# Side-chain changes in a nanobody against a WGR domain-containing protein

Target, a WGR domain-containing protein from Methylobacterium tardum (possibly a single domain of it): MQSQCVTYRVLERLDGRFDIEVTGTNGFTVQREGFTSVTEADAALRDLRAALSIRRWHLVPQGGPALA

Starting nanobody (VHH): QVQLQESGGGLVQAGGSLRLSCAASGRTSSTYNMGWFRQAPGKEREFVATINLGSGSTYYTDSVKGRFTISRDNAKNTVYLQMNSLKPDDTAVYYCAAYNLDWIVKGLEDFYDYWGQGTQVTVSS

Structure prediction before any mutation:
Amino acid sequence: MQSQCVTYRVLERLDGRFDIEVTGTNGFTVQREGFTSVTEADAALRDLRAALSIRRWHLVPQGGPALA
Amino acid sequence: QVQLQESGGGLVQAGGSLRLSCAASGRTSSTYNMGWFRQAPGKEREFVATINLGSGSTYYTDSVKGRFTISRDNAKNTVYLQMNSLKPDDTAVYYCAAYNLDWIVKGLEDFYDYWGQGTQVTVSS
Repeated sequence: MQSQCVTYRVLERLDGRFDIEVTGTNGFTVQREGFTSVTEADAALRDLRAALSIRRWHLVPQGGPALA
Repeated sequence: QVQLQESGGGLVQAGGSLRLSCAASGRTSSTYNMGWFRQAPGKEREFVATINLGSGSTYYTDSVKGRFTISRDNAKNTVYLQMNSLKPDDTAVYYCAAYNLDWIVKGLEDFYDYWGQGTQVTVSS
């Protein structure tokens, strides 16, 4: 059984809030909207990362580490 | 410990409409999201729609966008799926499902902790 990486991206709103969207290889998505602070987002990402890691999926930022 | 009970399934002609209901009971305050999956004979169960019970944000699979609407009545702990412009391809057992993560999860049933028994929807051509 193979670990997978899934990526997230940050989508900034005009009102200063932002959304986070996660996309997996099987067409599934996970998202949460309306974050008002980085602290709120970090807490939500930790909860999501824990839920994903039980299923051996690893959450990384979109773009990921550079190949070089 | 949440129990989910679907209702509203049945036989309908193509182009017709049905409204499914899913009533939640038990410790419903710990449930953040409710949604619908469906399974046609011989196929894998697939995601249809989900709604966040706090924010009201909704998500749909592409094949039902514009035809299906998920909605909620938090006072009744009930979620609805209004299905319009039904096609024979919509024929399936429809399952209500729920989970406790405050993220919208589309397409990944392993995150859904609670499931109903299913209600049959049959769309005749």

The site combined a target strand (F28 to R32), a helical face (A44 to R55) and nearby W57. Binder CDR3 lay along the strand, its W103 packed between strand and helix. Numbering is sequential along each chain, without an antibody scheme.

No affinity experiments support these comparisons: structures and outcomes alike are predictions. Each variant was built on the incumbent, the best design so far, and compared with it.

## 1. D113F

D113F was predicted to weaken binding. This CDR3 aspartate had no steady target contact, and with phenylalanine the complex could not be placed confidently. The contacts did not explain why.

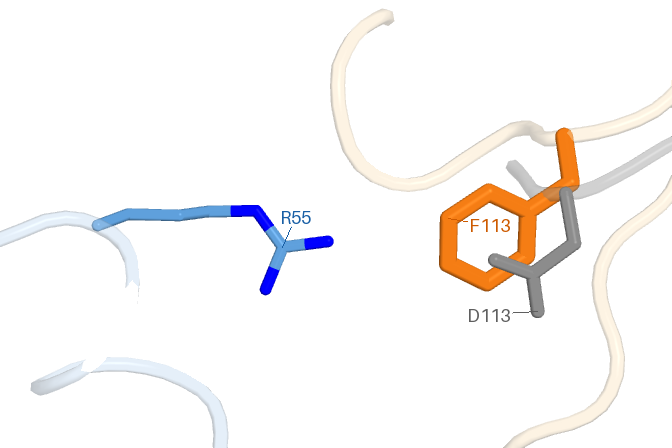
D113F near target R55, with the old side chain gray, the new one orange and target residues blue. In every panel, a dashed line is a polar contact in that particular model; some don't hold up in repeat predictions, and the text doesn't count them.

## 2. D110Q

D110Q was predicted to be tolerated, with about the same result as the incumbent, which stayed. Either residue hydrogen-bonded to target R55 through its backbone, suggesting that the negative charge was dispensable. Elsewhere, binder Y59 in CDR2 lost its packing against target Q31.

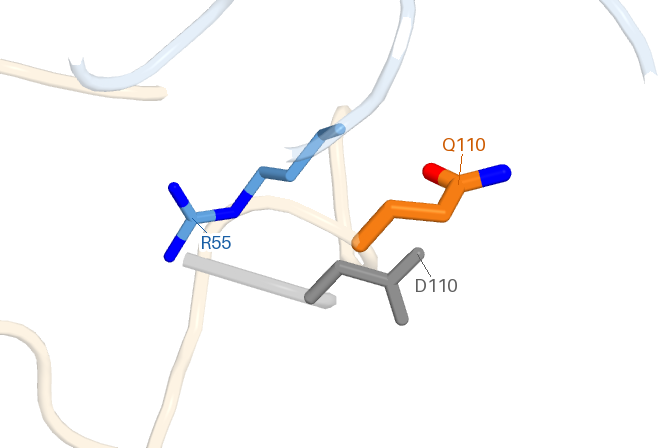
D110Q beside target R55.

## 3. D110K/D113F

The D110K/D113F pair was predicted to be damaging. It replaced two CDR3 acids, one backbone-bonded to target R55, and left the pose uncertain. D113F had already been unfavorable alone, so the lysine could not be singled out.

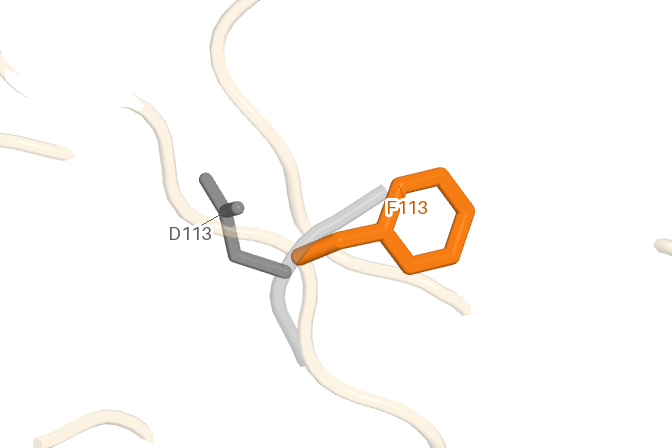
D113F, overlaid on the earlier design's pose, with no target residue close enough to draw.

## 4. L101R

With L101R, predicted binding weakened. The leucine had rested against D47 and A51 on the target helix. Arginine might have paired with D47, but no reliable pose emerged, suggesting that this spot suited a compact nonpolar group better.

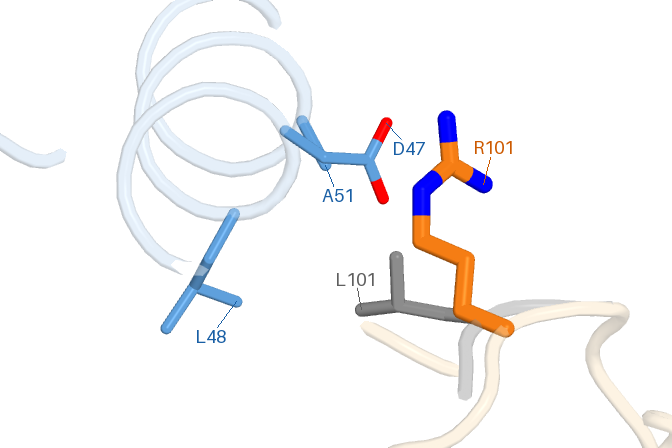
L101R with target D47, L48 and A51.

## 5. D102N/D110K/D113F

D102N/D110K/D113F was predicted to weaken binding. Binder D102 had formed a salt bridge with target R32, which neutral asparagine cannot do. However, the other two changes had already left the pose unresolved without it, so its own cost was unclear.

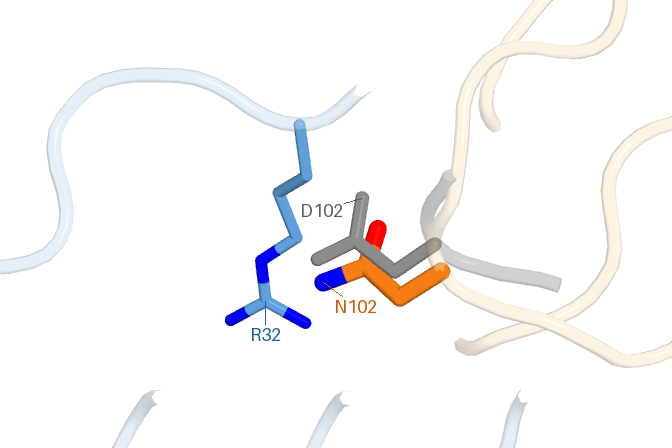
D102N beside target R32.

## 6. I104K/F111L

I104K/F111L was predicted to be damaging. Binder I104 had packed against target Q31 and shared a backbone hydrogen bond with it, while F111 covered target A51, L52 and R55. Both changes reduced hydrophobic bulk, and the model found no dependable arrangement. Their effects could not be separated.

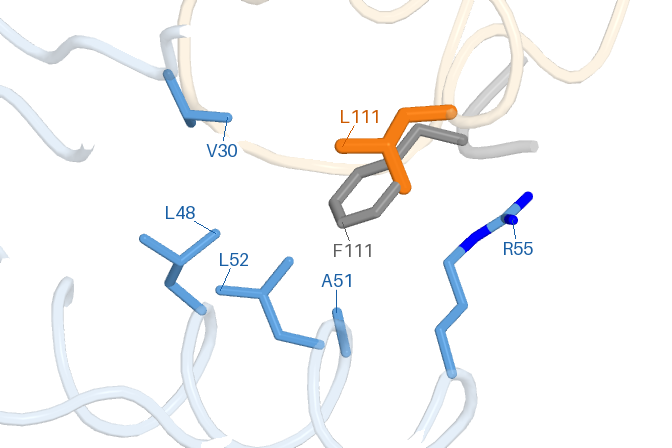
F111L among target V30, L48, A51, L52 and R55.

## 7. Y59A/W103F/V105R

Y59A/W103F/V105R was predicted to weaken binding severely. Binder W103 had filled a pocket lined by target I20, V30, Q31, R32, F35, A44, L45 and L48, and hydrogen-bonded to the A44 backbone. Phenylalanine is smaller and lacks the indole NH, a plausible reason the pose became uncertain. But the variant also trimmed Y59, which touched target Q31, and put a charge where V105 met target V30.

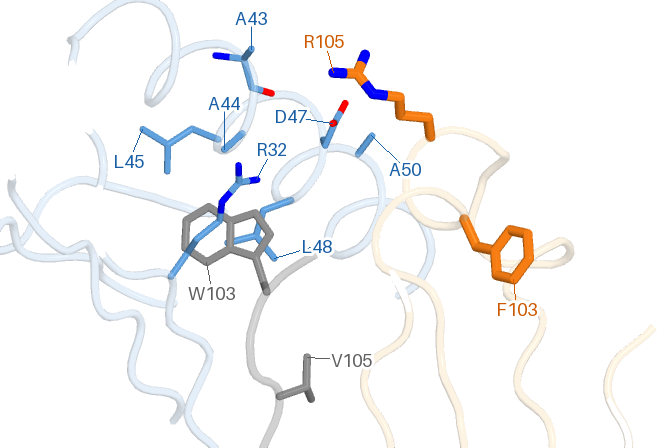
W103F/V105R, overlaid on the earlier design's pose, with target R32, A43, A44, L45, D47, L48 and A50.

## 8. L108T/F111L

L108T/F111L was predicted to be advantageous and became the incumbent. Binder L108 had touched target F28 and W57; threonine kept only F28. At 111, leucine retained target L52 and R55, gave up A51 and reached W57. Binder D110 also gained packing on W57, while W103 lost target F35. The smaller side chains may have let this end of CDR3 settle differently around W57.

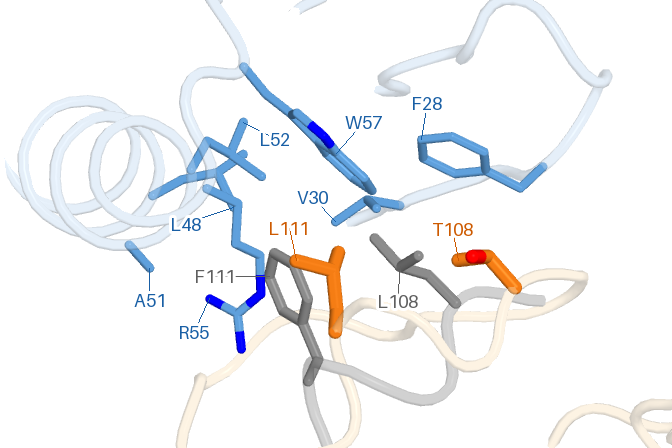
L108T/F111L with target F28, V30, L48, A51, L52, R55 and W57.

## 9. G107R/L111Y

Predicted binding fell sharply with G107R/L111Y. Binder G107 had only grazed target F28, and L111 sat against target L52, R55 and W57. No convincing pose remained. Arginine could have restricted the loop, or tyrosine could have crowded the leucine's niche.

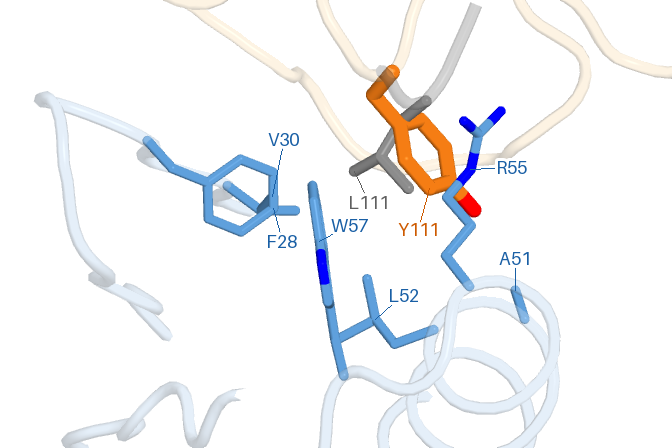
L111Y with target F28, V30, A51, L52, R55 and W57.

## 10. I104V/V105F

I104V/V105F was predicted to be highly damaging, and its placement was uncertain. Binder I104 had bonded to target Q31 backbone to backbone, which valine could in principle preserve. Phenylalanine may have been too large where V105 met target V30, though it was never tested alone.

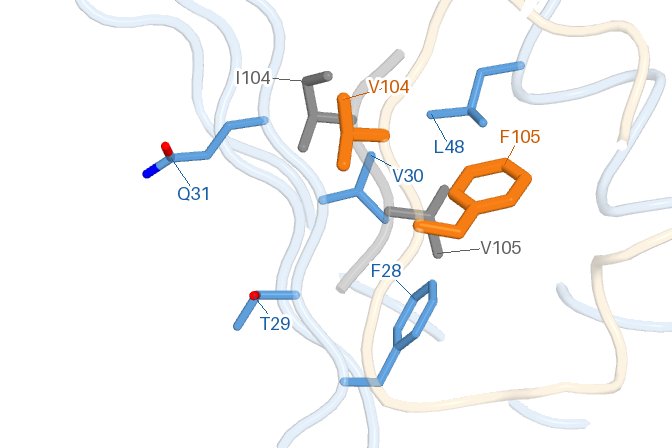
I104V/V105F with target F28, T29, V30, Q31 and L48.

## 11. I104K

I104K alone was predicted to strengthen binding and was carried forward. The backbone bond to target Q31 persisted, while binder L101 lost target A51. Lysine may suit a position that binds through its main chain, but no new contact explained the gain. This design differed from variant 6 only by L108T, suggesting that the threonine mattered in this combination.

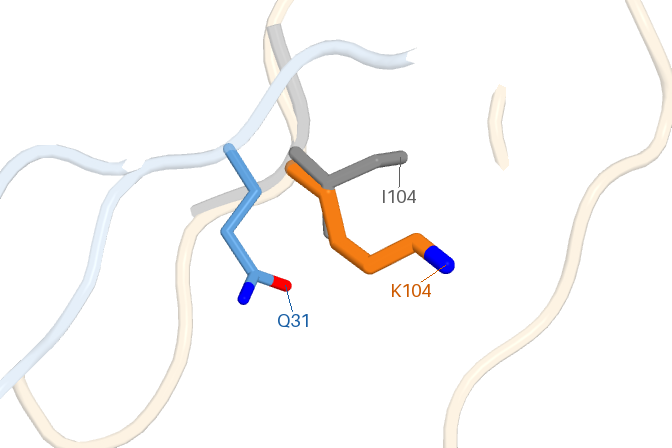
I104K beside target Q31.

## 12. D102N/D113F

D102N/D113F was predicted to weaken binding greatly. In this incumbent, binder D102 formed a salt bridge with target R32, and D113 now formed one with target R55. Removing both charges may explain why the complex no longer settled into a reliable pose.

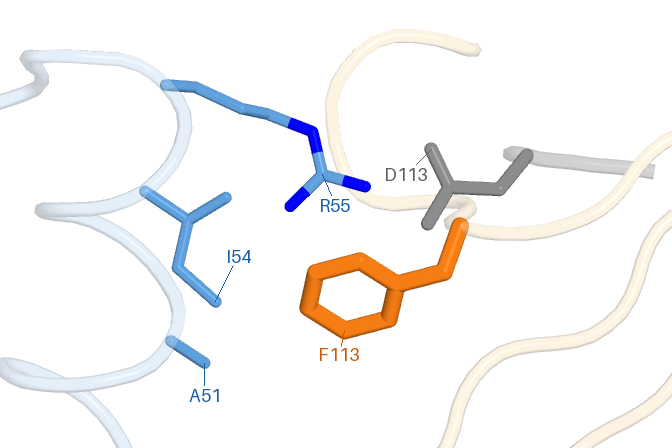
D113F with target A51, I54 and R55.

## 13. K106L/G107I

A large loss of binding was predicted for K106L/G107I. Binder K106 had paired with the target T29 backbone and also hydrogen-bonded to Q31, while G107 brushed F28. Leucine has no polar side-chain group, and branched isoleucine allows fewer backbone shapes than glycine. Either could have caused the poorly defined pose.

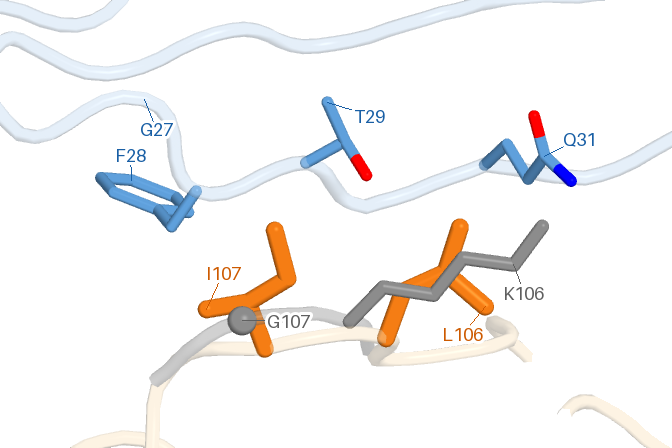
K106L/G107I with target G27, F28, T29 and Q31.

## 14. D102N/L111E

D102N/L111E was predicted to be very damaging. It neutralized the salt-bridge partner of target R32 and put a carboxylate where leucine had packed against target R55 and W57. Despite the nearby arginine, no trustworthy pose formed, perhaps because partly burying a charge is costly.

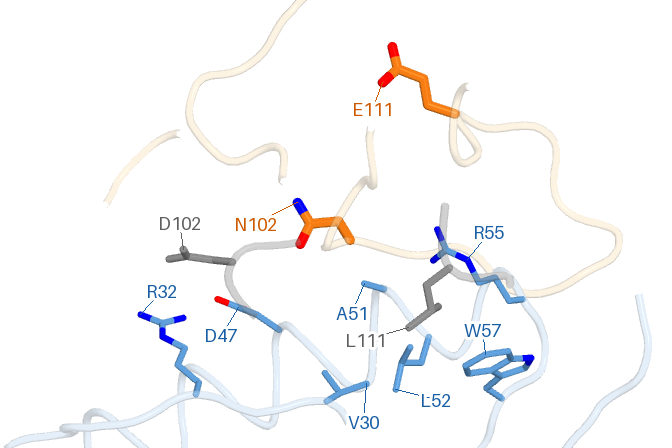
D102N/L111E, overlaid on the earlier design's pose, with target V30, R32, D47, A51, L52, R55 and W57.

## 15. Y32K/D110K/D113F

Y32K/D110K/D113F was predicted to strengthen binding and became the incumbent. F113 traded the salt bridge with target R55 for packing on A51, I54 and R55, a helical surface suited to an aromatic ring. K110 kept the packing on target W57 and added a backbone hydrogen bond to R55. In CDR1, K32 lightly touched target D47, where tyrosine had made no steady contact.

Binder L101 regained target D47 and A51, W103 regained F35, and L111 lost R55. D110K/D113F had been unfavorable in variant 3, so its effect apparently depended on Y32K, the changes retained since, or both.

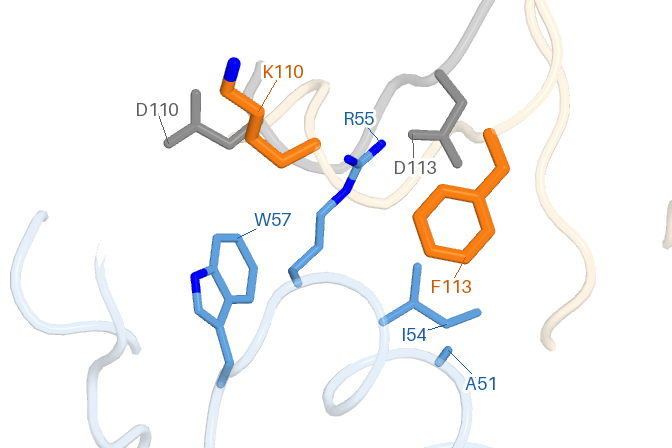
D110K/D113F with target A51, I54, R55 and W57.

## 16. L101F/G107L

L101F/G107L was predicted to weaken binding substantially. Binder L101 had fitted against target D47, L48 and A51, with G107 skimming F28. Both replacements added bulk and the pose became doubtful, so hydrophobicity alone did not appear sufficient.

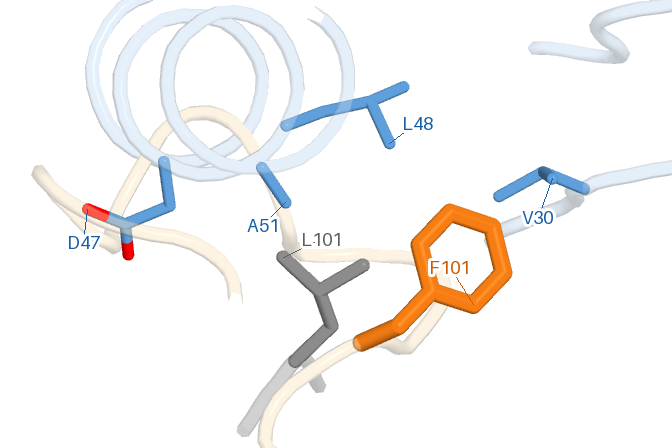
L101F, overlaid on the earlier design's pose, with target V30, D47, L48 and A51.

## 17. K104N/V105E/K106L

For K104N/V105E/K106L, the prediction was severe damage. This binder segment had paired with the target backbone at Q31 and T29, with V105 packed on V30 between them. The model could no longer place it securely. Glutamate against nonpolar V30 was one possible cause, as was a reduced tendency to form a strand.

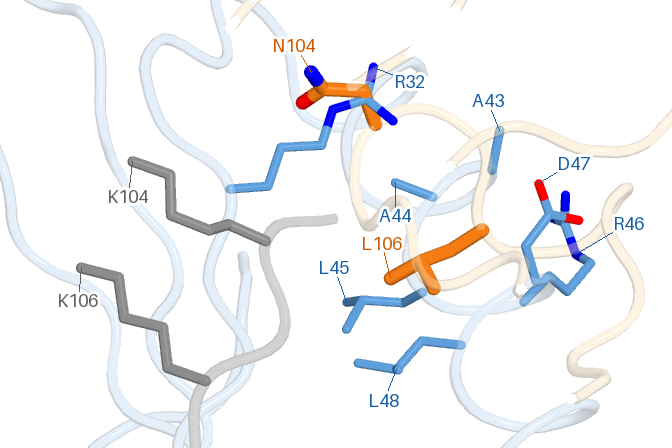
K104N/K106L, overlaid on the earlier design's pose, with target R32 and A43 through L48.

## 18. L101T/K106R/G107D

L101T/K106R/G107D was predicted to weaken binding heavily, leaving no well-defined pose. Threonine offered less surface to target D47, L48 and A51, and aspartate replaced the flexible glycine beside target F28. Arginine preserved the charge at 106 and could in principle keep the T29 backbone bond, but no change was isolated.

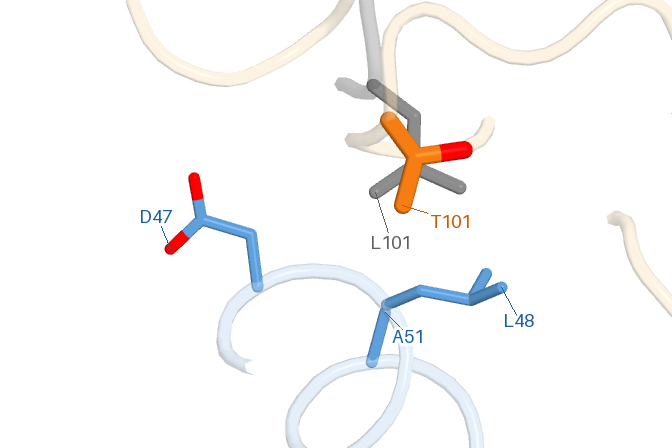
L101T with target D47, L48 and A51.

## What the predictions favor

The best design was variant 15, carrying Y32K/I104K/L108T/D110K/F111L/D113F. It was predicted to bind far better than the start, with a confidently modelled interface.

Final sequence: QVQLQESGGGLVQAGGSLRLSCAASGRTSSTKNMGWFRQAPGKEREFVATINLGSGSTYYTDSVKGRFTISRDNAKNTVYLQMNSLKPDDTAVYYCAAYNLDWKVKGTEKLYFYWGQGTQVTVSS

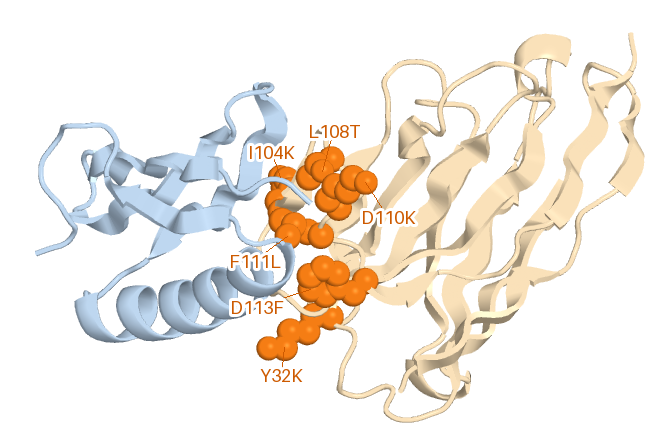
The final complex, with the target pale blue, the binder pale orange and side chains that differ from the start as orange spheres.

The predictions favor a CDR3 with W103 in the pocket between strand and helix, and backbone pairing from 104 and 106 to target Q31 and T29. Lysine suited both positions, with compact V105 between them on target V30. Along the helix, they favor leucines at 101 and 111 and, in the final combination, phenylalanine at 113 over target A51, I54 and R55. Small T108 met target F28, while position 110 bonded to R55 through its backbone and accepted varied polar side chains.

D102 and G107 look worth keeping, although their replacements were only tested alongside other changes, and D102 ended with packing and a backbone hydrogen bond to target R32 rather than a salt bridge. The predictions discourage arginine at 101 and, less conclusively, shrinking W103, placing bulk or charge at 105, or making 111 polar. Several final residues were unfavorable in earlier combinations, so each needs judging alongside its neighbors.